Client: The target is a sulfotransferase family protein from Glycomyces. Its site spans helices, a short stretch of strand and several loops, and the binder is a nanobody.

Target sequence: MRVFVLSTGRCGSVTFSTACGYLSNFSAGHESRYKLVGDERFAFPDEHIEVDNRLTWFLGRLAREYDGTEVLYVHLRRDPEAVAQSFLRRWGGPQKASIIRAYAHGMLQRGAEWPEERRIEVCRDYVETVNTNIEAFIARRPSMTIWLDQAADRFPLFLDRIGAEGDLEAAVGEFQTVHNASV

Starting nanobody: QVQLVESGGGLVQPGGSLRLSCAASGRSFDDYFMNWVRQPPGKGLEWVSGISPDGDEDVYADSVEGRFTIIRDNDKKMVYLQMTSLKTEDTAVYYCAKDTSLLRSRLLSSISEGQGTQVTVSS

This is the structural model for those sequences.
């Protein structure tokens, strides 16, 4: 079985992948193939959980590789306004690499820098676009949706659904001690 | 074989700010999660913050959430910890550590004998 955890980013993907690292019958990765191109980007091992926020740009490639196989898609979600505000802070922050800036200038094709007062509109548009695309993709596929604020209660149900083995107490405990990027 | 060199520590008053730096050497820096851990006086190592290889996901311990920001520059092979609203309990030696896995307990047990950088928060 392969599991793909899909999100906008800023929804607890690192916590989710860390928790999956306590399992003994699955390998877990966080964006483990993000630098690869071509078919190698999508050549994930069997019995593997991949948490990759960038896969939302490659949903048709996932369908081509894994439709008809034993696969589960997890939509990891957070309050969309909180996510948009988190991306807004990264846009103006010191971190150079940013998916939101790639969306704003690459996907929306704006040559000039977005005015600061309009950047929140772009962040909301990114969040809506990505979540809508994931929802449409998983609507007729084996899937689960997990909201970050319910993850401690919902993650055990995910573990049961995939038949997870290992240090399950440590895995669930991961959602009690780590915060995603500051609001 | 690969070295991580911490710098930027010092003496600062409560409520103050400080930026720590970590210079990495070697190849494949952008394949690793990068972390800050700290050792308070007379206490064990405690994980502070981590950042994904591409820099898009950052996570924080409860004790520093909203006050600290981890940043990476893969072109310069640097990791930073921007600290604000510093408290006396933030006094520690700070270390950076690379990890290919997110098992934080394993990370803490595998911290090398690096020198770290001392942060002292005192009036």
């Amino acid at each position: 079985m392969r599991v793909f955890v899909l999100s906008t980013g800023r929804c607890g993907s690192v916590t989710f992948s860390t928790a999956c690292g306590y399992l003994s019958n699955f390998s877990a990765g966080h964006e483990s193939r993000y630098k690869l191109v071509g078919d190698e980007r999508f050549a994930f091992p069997d019995e593997h959980i991949e948490v990759d926020n960038r896969l939302t740009w490659f949903l048709g490639r996932l369908a081509r590789e894994y439709d008809g196989t034993e696969v589960l898609y997890v939509h990891l979600r957070r309050d969309p306004e909180a996510v948009a505000q988190s991306f807004l802070r990264r846009w103006g922050g010191p971190q150079k690499a940013s998916i939101i800036r790639a969306y704003a200038h690459g996907m929306l094709q704006r040559g000039a820098e977005w005015p600061e007062e309009r950047r929140i509109e772009v962040c909301r548009d990114y969040v809506e676009t990505v979540n809508t695309n994931i929802e449409a993709f998983i609507a007729r596929r084996p899937s689960m949706t997990i909201w970050l604020d319910q993850a401690a209660d919902r993650f055990p149900l995910f573990l049961d659904r995939i038949g997870a083995e290992g240090d399950l107490e440590a895995a669930v405990g991961e959602f009690q001690t780590v915060h995603n990027a500051s609001v | 074989q690969v070295q991580l060199v911490e710098s930027g520590g010092g003496l600062v008053q409560p409520g103050g700010s400080l930026r720590l730096s970590c210079a990495a050497s070697g190849r494949s820096f952008d394949d690793y999660f990068m972390n800050w851990v700290r050792q308070p006086p007379g206490k064990g190592l405690e994980w502070v913050s981590g950042i994904s290889p591409d820099g898009d996901e950052d996570v924080y311990a409860d004790s520093v959430e909203g006050r600290f920001t981890i940043i990476r520059d893969n072109d310069k092979k640097m990791v930073y910890l921007q600290m604000t609203s510093l408290k006396t309990e933030d006094t520690a030696v700070y270390y950076c550590a690379k990890d290919t896995s997110l098992l934080r307990s394993r990370l803490l047990s595998s911290i090398s004998e690096g020198q770290g950088t001392q942060v002292t928060v005192s009036s």

How do they meet?

Consultant: Binder D54, D56 and D58 form salt bridges among target R10, R54 and R90, while binder D30 and D31 pair with target K35. Binder F33, V59 and L102 gather around target V14. Numbering is sequential along each chain and follows no antibody scheme. All structures and binding outcomes here are computer predictions, judged by how a model scores the interface.

Client: The first candidate is L103->N. How does it fare?

Consultant: It is a predicted gain and becomes the running best. Leucine lies against target G21 and Y22, whereas asparagine packs against Y22 alone. Binder L102 also picks up target G29. A plausible reading is that this spot suits a small amide, which can hydrogen-bond to water or nearby backbone, better than a hydrocarbon.

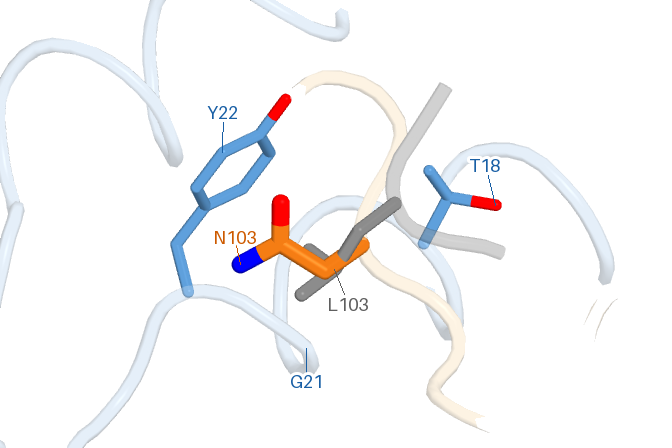
L103->N beside target T18, G21 and Y22, with the old side chain gray, the new one orange and target residues blue. The close-ups each come from a single predicted structure, whose polar contacts are dashed; some don't hold up in repeat predictions, and the text doesn't count them.

Client: What about adding D31->Y/G55->S?

Consultant: That brings a large predicted loss. Tyrosine rests against target K35 but gives up the aspartate's salt bridge. Serine keeps the backbone hydrogen bond that glycine makes to target R90, while binder Y60 loses its bond to target H179. Either the missing charge or the loss of glycine's flexibility could be responsible.

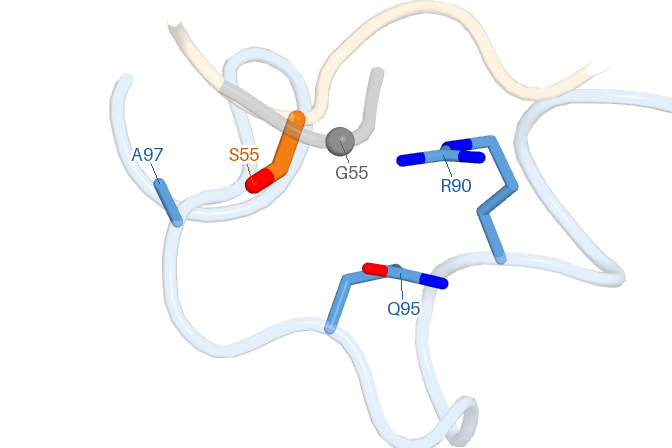
G55->S with target R90, Q95 and A97.

Client: And S52->Q on its own?

Consultant: It is far inferior by the score. Serine only grazes target H30; glutamine packs against it and forms a hydrogen bond. However, binder E57 trades its packing on target G9 and R10 for hydrogen bonds to S13. The longer side chain seems to win its own contact by disturbing its neighbours.

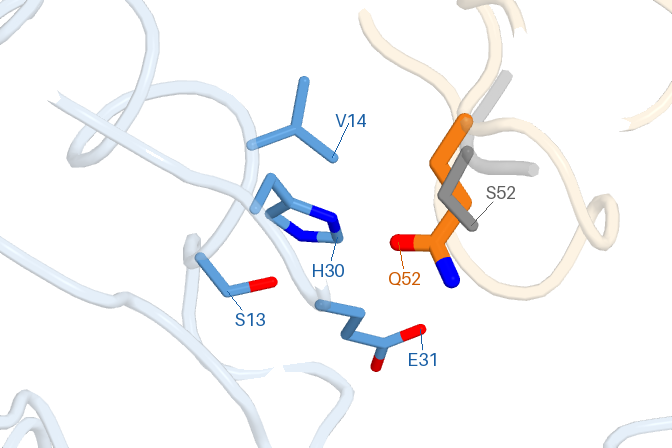
S52->Q among target S13, V14, H30 and E31.

Client: How does D54->S/S105->E compare?

Consultant: This candidate is superior by the score, and both swaps carry forward. Binder D54 has a salt bridge to target R54 but sits near the like charge of target E31. Serine gives up that bridge and hydrogen-bonds to E31, as binder S52 now does too. Binder E105 packs against target Y22, which the old serine hardly reaches, and bonds to it through its backbone, although acidic target D167 is close. Relieving repulsion at E31 may help, but neither swap is isolated.

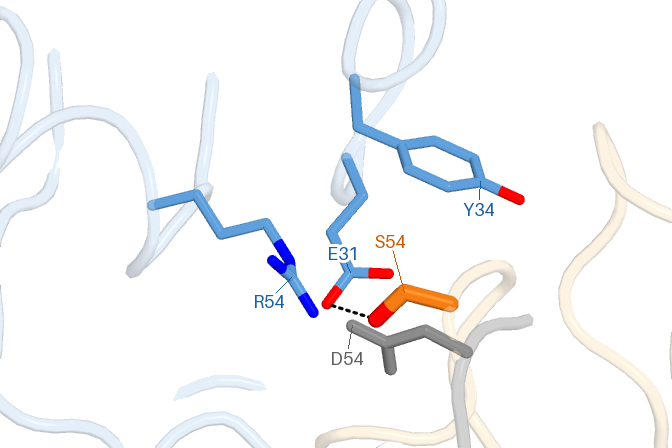
D54->S beside target E31, Y34 and R54.

Client: What happens with I51->L/D58->S?

Consultant: The result is a predicted loss. Binder position 51 only brushes target Q95 with either side chain. Serine at 58 forfeits salt bridges to target R10 and R90, along with a backbone hydrogen bond to A181. Removing an acid from between arginines looks the likelier cause, though the swaps come together.

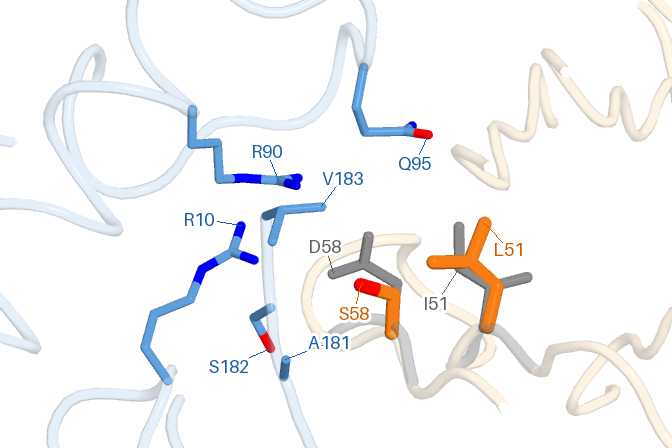
I51->L/D58->S with target R10, R90, Q95 and A181.

Client: Suppose the pair is I51->Y/V59->I.

Consultant: By the score, it is far inferior to the running best. Tyrosine adds a hydrogen bond to target R90. Isoleucine keeps valine's contacts with target V14, V178 and N180, but loses H179. These modest contact changes do not explain so large a drop.

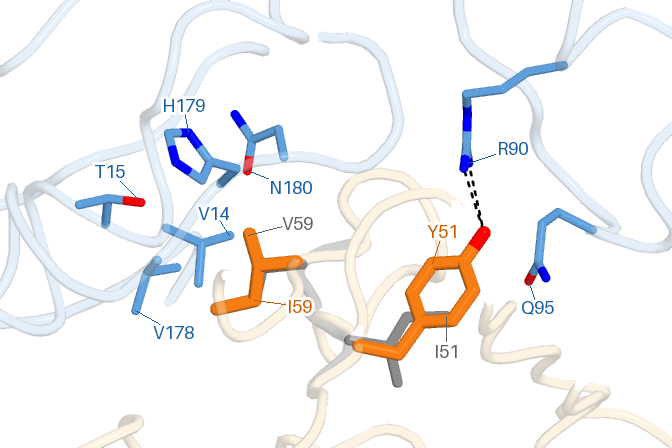
I51->Y/V59->I with target V14, R90, V178, H179 and N180.

Client: Where does S54->E/N103->L land?

Consultant: It shows a large predicted loss. Glutamate puts a negative charge back beside target E31, and the hydrogen bonds to E31 from binder positions 52 and 54 disappear. Leucine lacks the bond that N103 makes to the backbone of target G21 in the running best. Both swaps remove polar pairings, so both may contribute.

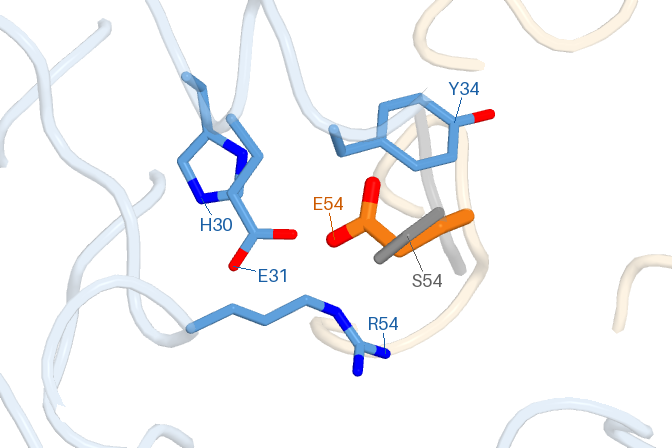
S54->E near target H30, E31, Y34 and R54.

Client: What does G55->D/D56->N do?

Consultant: It comes out far inferior by the score. Binder D55 gains a salt bridge to target R90 and hydrogen bonds to the backbone of K96 and A97. Binder N56 bonds to target E31 but loses the salt bridge to R54. That bridge, or a loop shape that needs glycine, may be worth more than the added bonds.

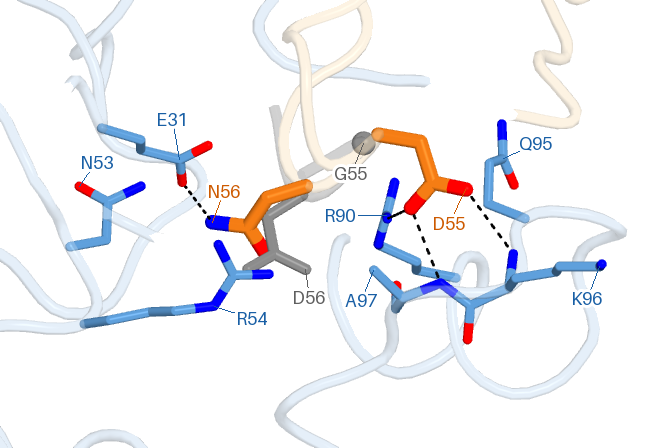
G55->D/D56->N among target E31, R54, R90, K96 and A97.

Client: How about P53->Y/L102->T?

Consultant: A large predicted loss follows. Tyrosine touches target E31 and Y34 as proline does, but the backbone hydrogen bond to Y34 goes. Threonine leaves leucine's place on the target strand, A28 to H30, and contacts S17 and T18 instead. Losing proline's rigidity or the hydrophobic cover on that strand could each be costly.

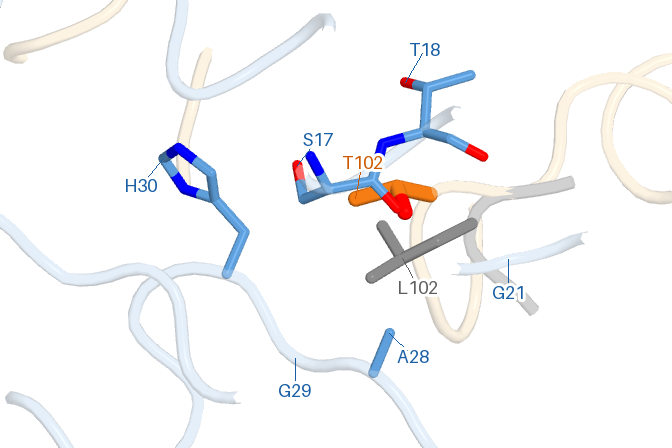
L102->T with target S17, T18, A28, G29 and H30.

Client: And the candidate with S52->L/E105->H?

Consultant: That one is inferior by the score. Leucine exchanges serine's hydrogen bond to target E31 for packing against V14 and H30. Histidine stays on target Y22 and removes the like charge near D167, but loses the backbone bond to Y22. Apparently the extra packing and charge relief do not repay what is lost.

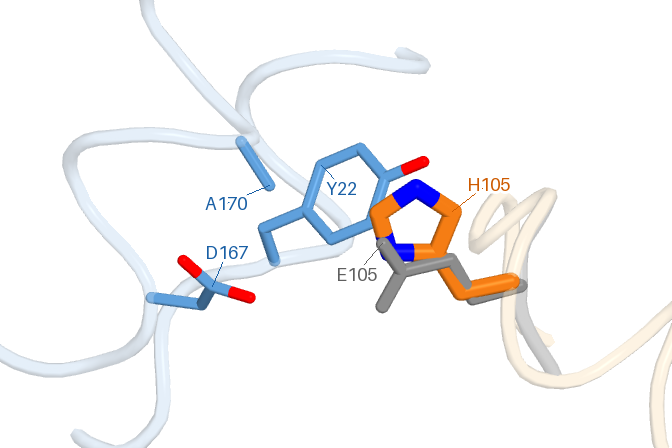
E105->H beside target Y22, D167 and A170.

Client: What comes of S54->Y/G55->H?

Consultant: The predicted loss is large. Tyrosine hydrogen-bonds to target Y34, but serine's bonds to E31 vanish, and histidine lacks glycine's backbone bond to target R90. Binder D30 also lets go of target Y34 and K35, suggesting that two rings in this turn unsettle the neighbouring loop.

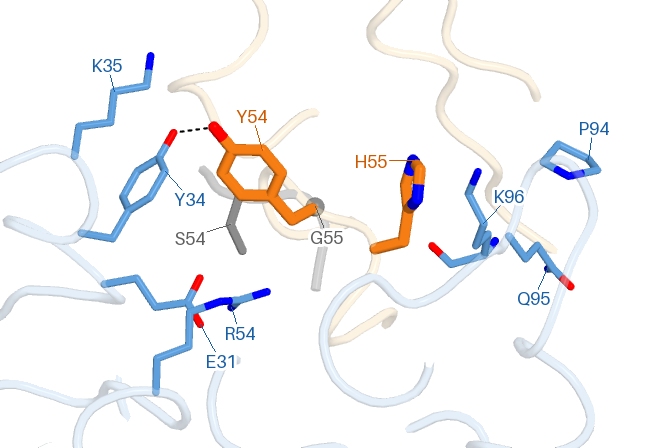
S54->Y/G55->H with target E31, Y34, K35 and Q95.

Client: How does P53->K/L102->G turn out?

Consultant: It is far inferior by the score. Lysine bonds to the backbone of target H30, and its own backbone bonds to E31 where proline's bonds to Y34, but no salt bridge forms. Glycine has no side chain to replace leucine on target A28, G29 and H30. Both swaps also add flexibility, which may make the bound shape harder to hold.

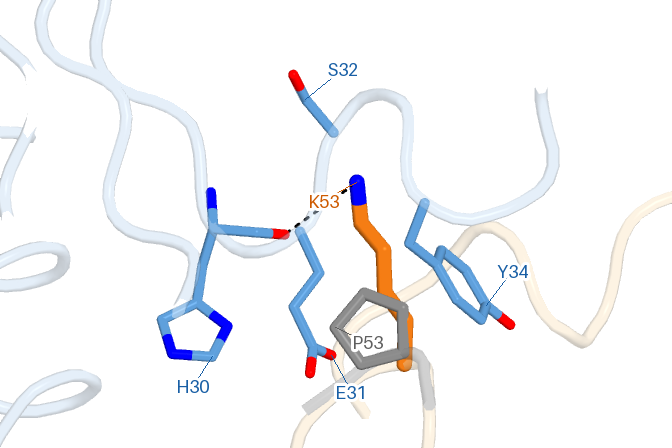
P53->K near target H30, E31, S32 and Y34.

Client: What is the verdict on F33->Y/L102->V?

Consultant: It gives a large predicted loss. Either ring at binder position 33 rests on target V14, but the shorter valine loses leucine's contacts with target A28 to H30. Binder E57 also loses target V14 and N53. Shortening L102 to threonine, glycine or valine gives up that strand packing each time, which suggests reach matters, although each candidate carries a second swap.

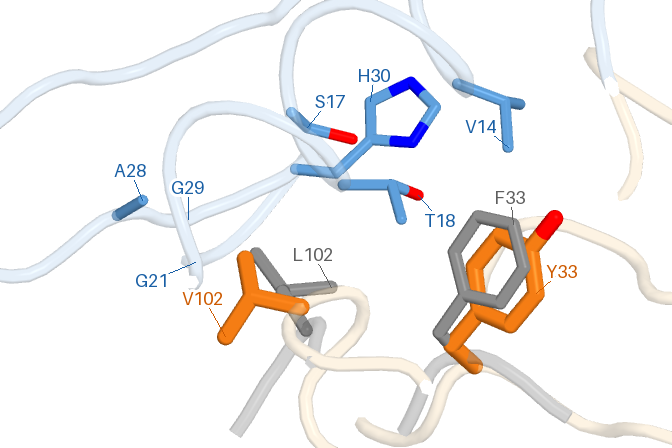
F33->Y/L102->V with target V14, S17, A28, G29 and H30.

Client: What if N103->L is made alone?

Consultant: The reversal is inferior by the score. Asparagine bonds to the backbone of target G21 and lies against Y22, while leucine finds no lasting contact. Binder L102 also slips from target A28 and G29 toward V14. As a single swap, this supports the preference for asparagine seen in the first candidate.

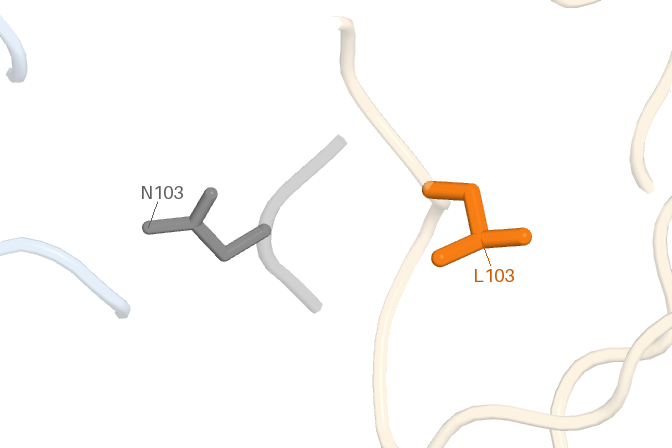
N103->L, with the old binder laid onto the new pose and no target residue close enough to be drawn.

Client: How does S54->I/D56->N compare?

Consultant: It is far inferior by the score. Isoleucine still leans on target Y34 but has no hydroxyl to offer E31, and binder S52 loses its bond to E31 as well. Binder N56 again bonds to target E31 while giving up the salt bridge to R54. That replacement bond seems too little to cover the missing polar contacts, though the two swaps cannot be separated.

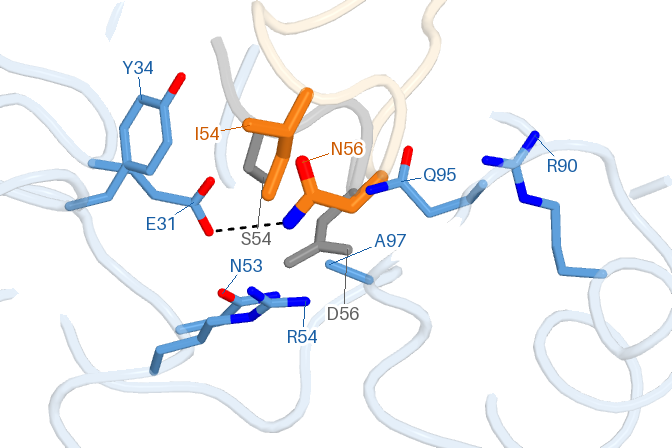
S54->I/D56->N among target E31, Y34, N53, R54 and R90.

Client: How does S101->L/L107->V fare?

Consultant: It earns a predicted gain and becomes the running best. Serine only skims target G21, whereas L101 settles onto target A28 and G29, whose small size plausibly leaves room for a larger hydrophobic partner. Binder L102 gains target V14, and binder T69 and N74 reach target P94 and Y34, respectively. Position 107 has no consistent target contact before or after. The contacts point toward L101, but an indirect effect of V107 remains possible.

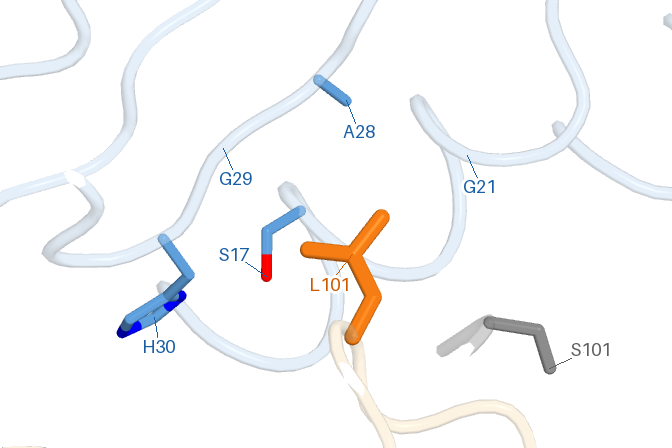
S101->L with target S17, G21, A28, G29 and H30, the old binder laid onto the new pose.

Client: What does P53->E/D58->N bring?

Consultant: This pair produces a large predicted loss. Glutamate keeps proline's contacts with target Y34 and adds a hydrogen bond to H30, but places a negative charge near E31. Asparagine at 58 replaces salt bridges to target R10 and R90 with a hydrogen bond to R10. The charge match looks poorer at both positions, and either could account for the drop.

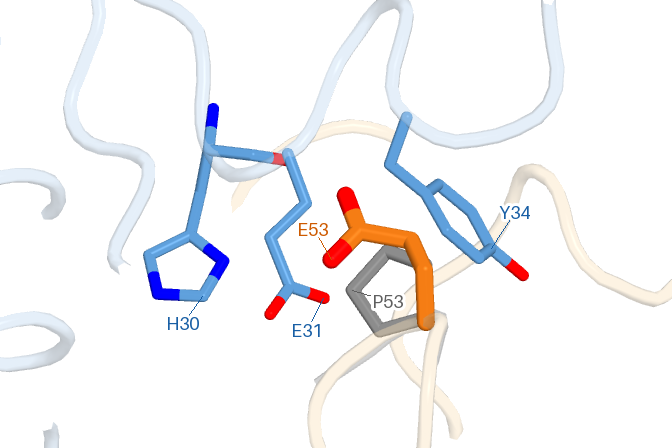
P53->E beside target H30, E31 and Y34.

Client: And N103->W?

Consultant: It is inferior by the score. In the running best, asparagine now makes only glancing contact with target Y22. Tryptophan lies against target T18 and G21 and bonds to the backbone of T18, while binder L101 picks up target S17. These added contacts do not explain the loss, but it fits the earlier preference for asparagine over a bulkier, more hydrophobic residue.

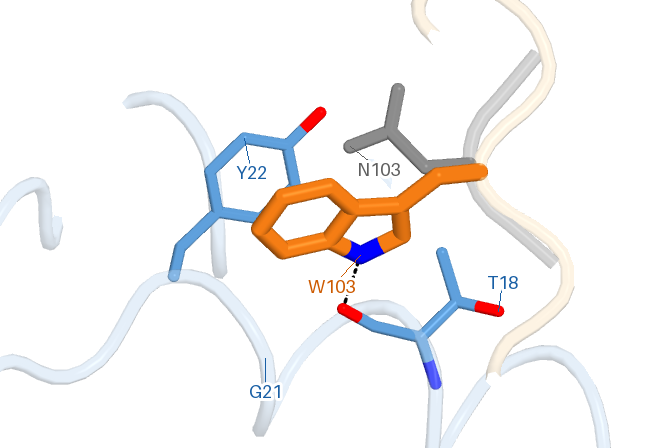
N103->W with target T18, G21 and Y22.

Client: Which design is best overall?

Consultant: The one carrying D54->S/S101->L/L103->N/S105->E/L107->V. It shows a large predicted gain over the start, and its interface is modelled with confidence.

Final nanobody: QVQLVESGGGLVQPGGSLRLSCAASGRSFDDYFMNWVRQPPGKGLEWVSGISPSGDEDVYADSVEGRFTIIRDNDKKMVYLQMTSLKTEDTAVYYCAKDTLLNRERVLSSISEGQGTQVTVSS

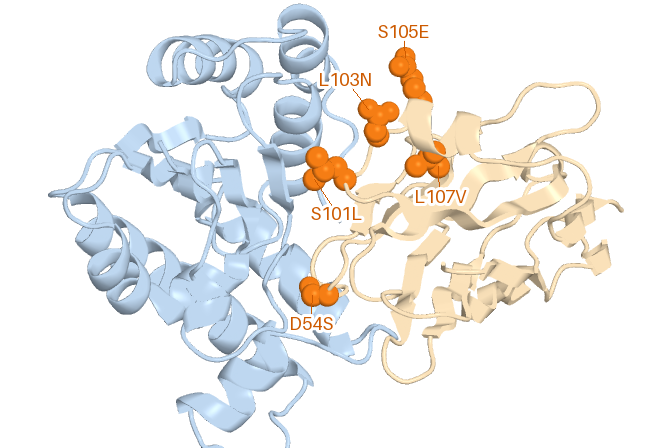
The final complex, with the target pale blue, the binder pale orange and the side chains that differ from the start as orange spheres.

Client: So what does this target want from a binder?

Consultant: The predictions favor acids facing its basic residues: binder D56 at target R54, D58 between target R10 and R90, and D30 and D31 at target K35. Binder D75 and R104 add salt bridges to target K96 and E174. Beside target E31 they favor small hydrogen-bond donors, binder S52 and S54, in a turn that keeps P53 and G55. Hydrophobic cover comes from binder F33, V59 and L102 on target V14, and binder L101 on target A28 and G29.

They disfavor acids at binder positions 53 and 54, neutral replacements for D31, D56 or D58, and shorter side chains at 102, although those lessons rest on paired swaps. The single swaps give the clearest advice: keep serine at 52 rather than glutamine or leucine, and asparagine at 103 rather than leucine or tryptophan, with leucine at 52 seen only in a pair. At those positions, avoid extra bulk even when it adds contacts.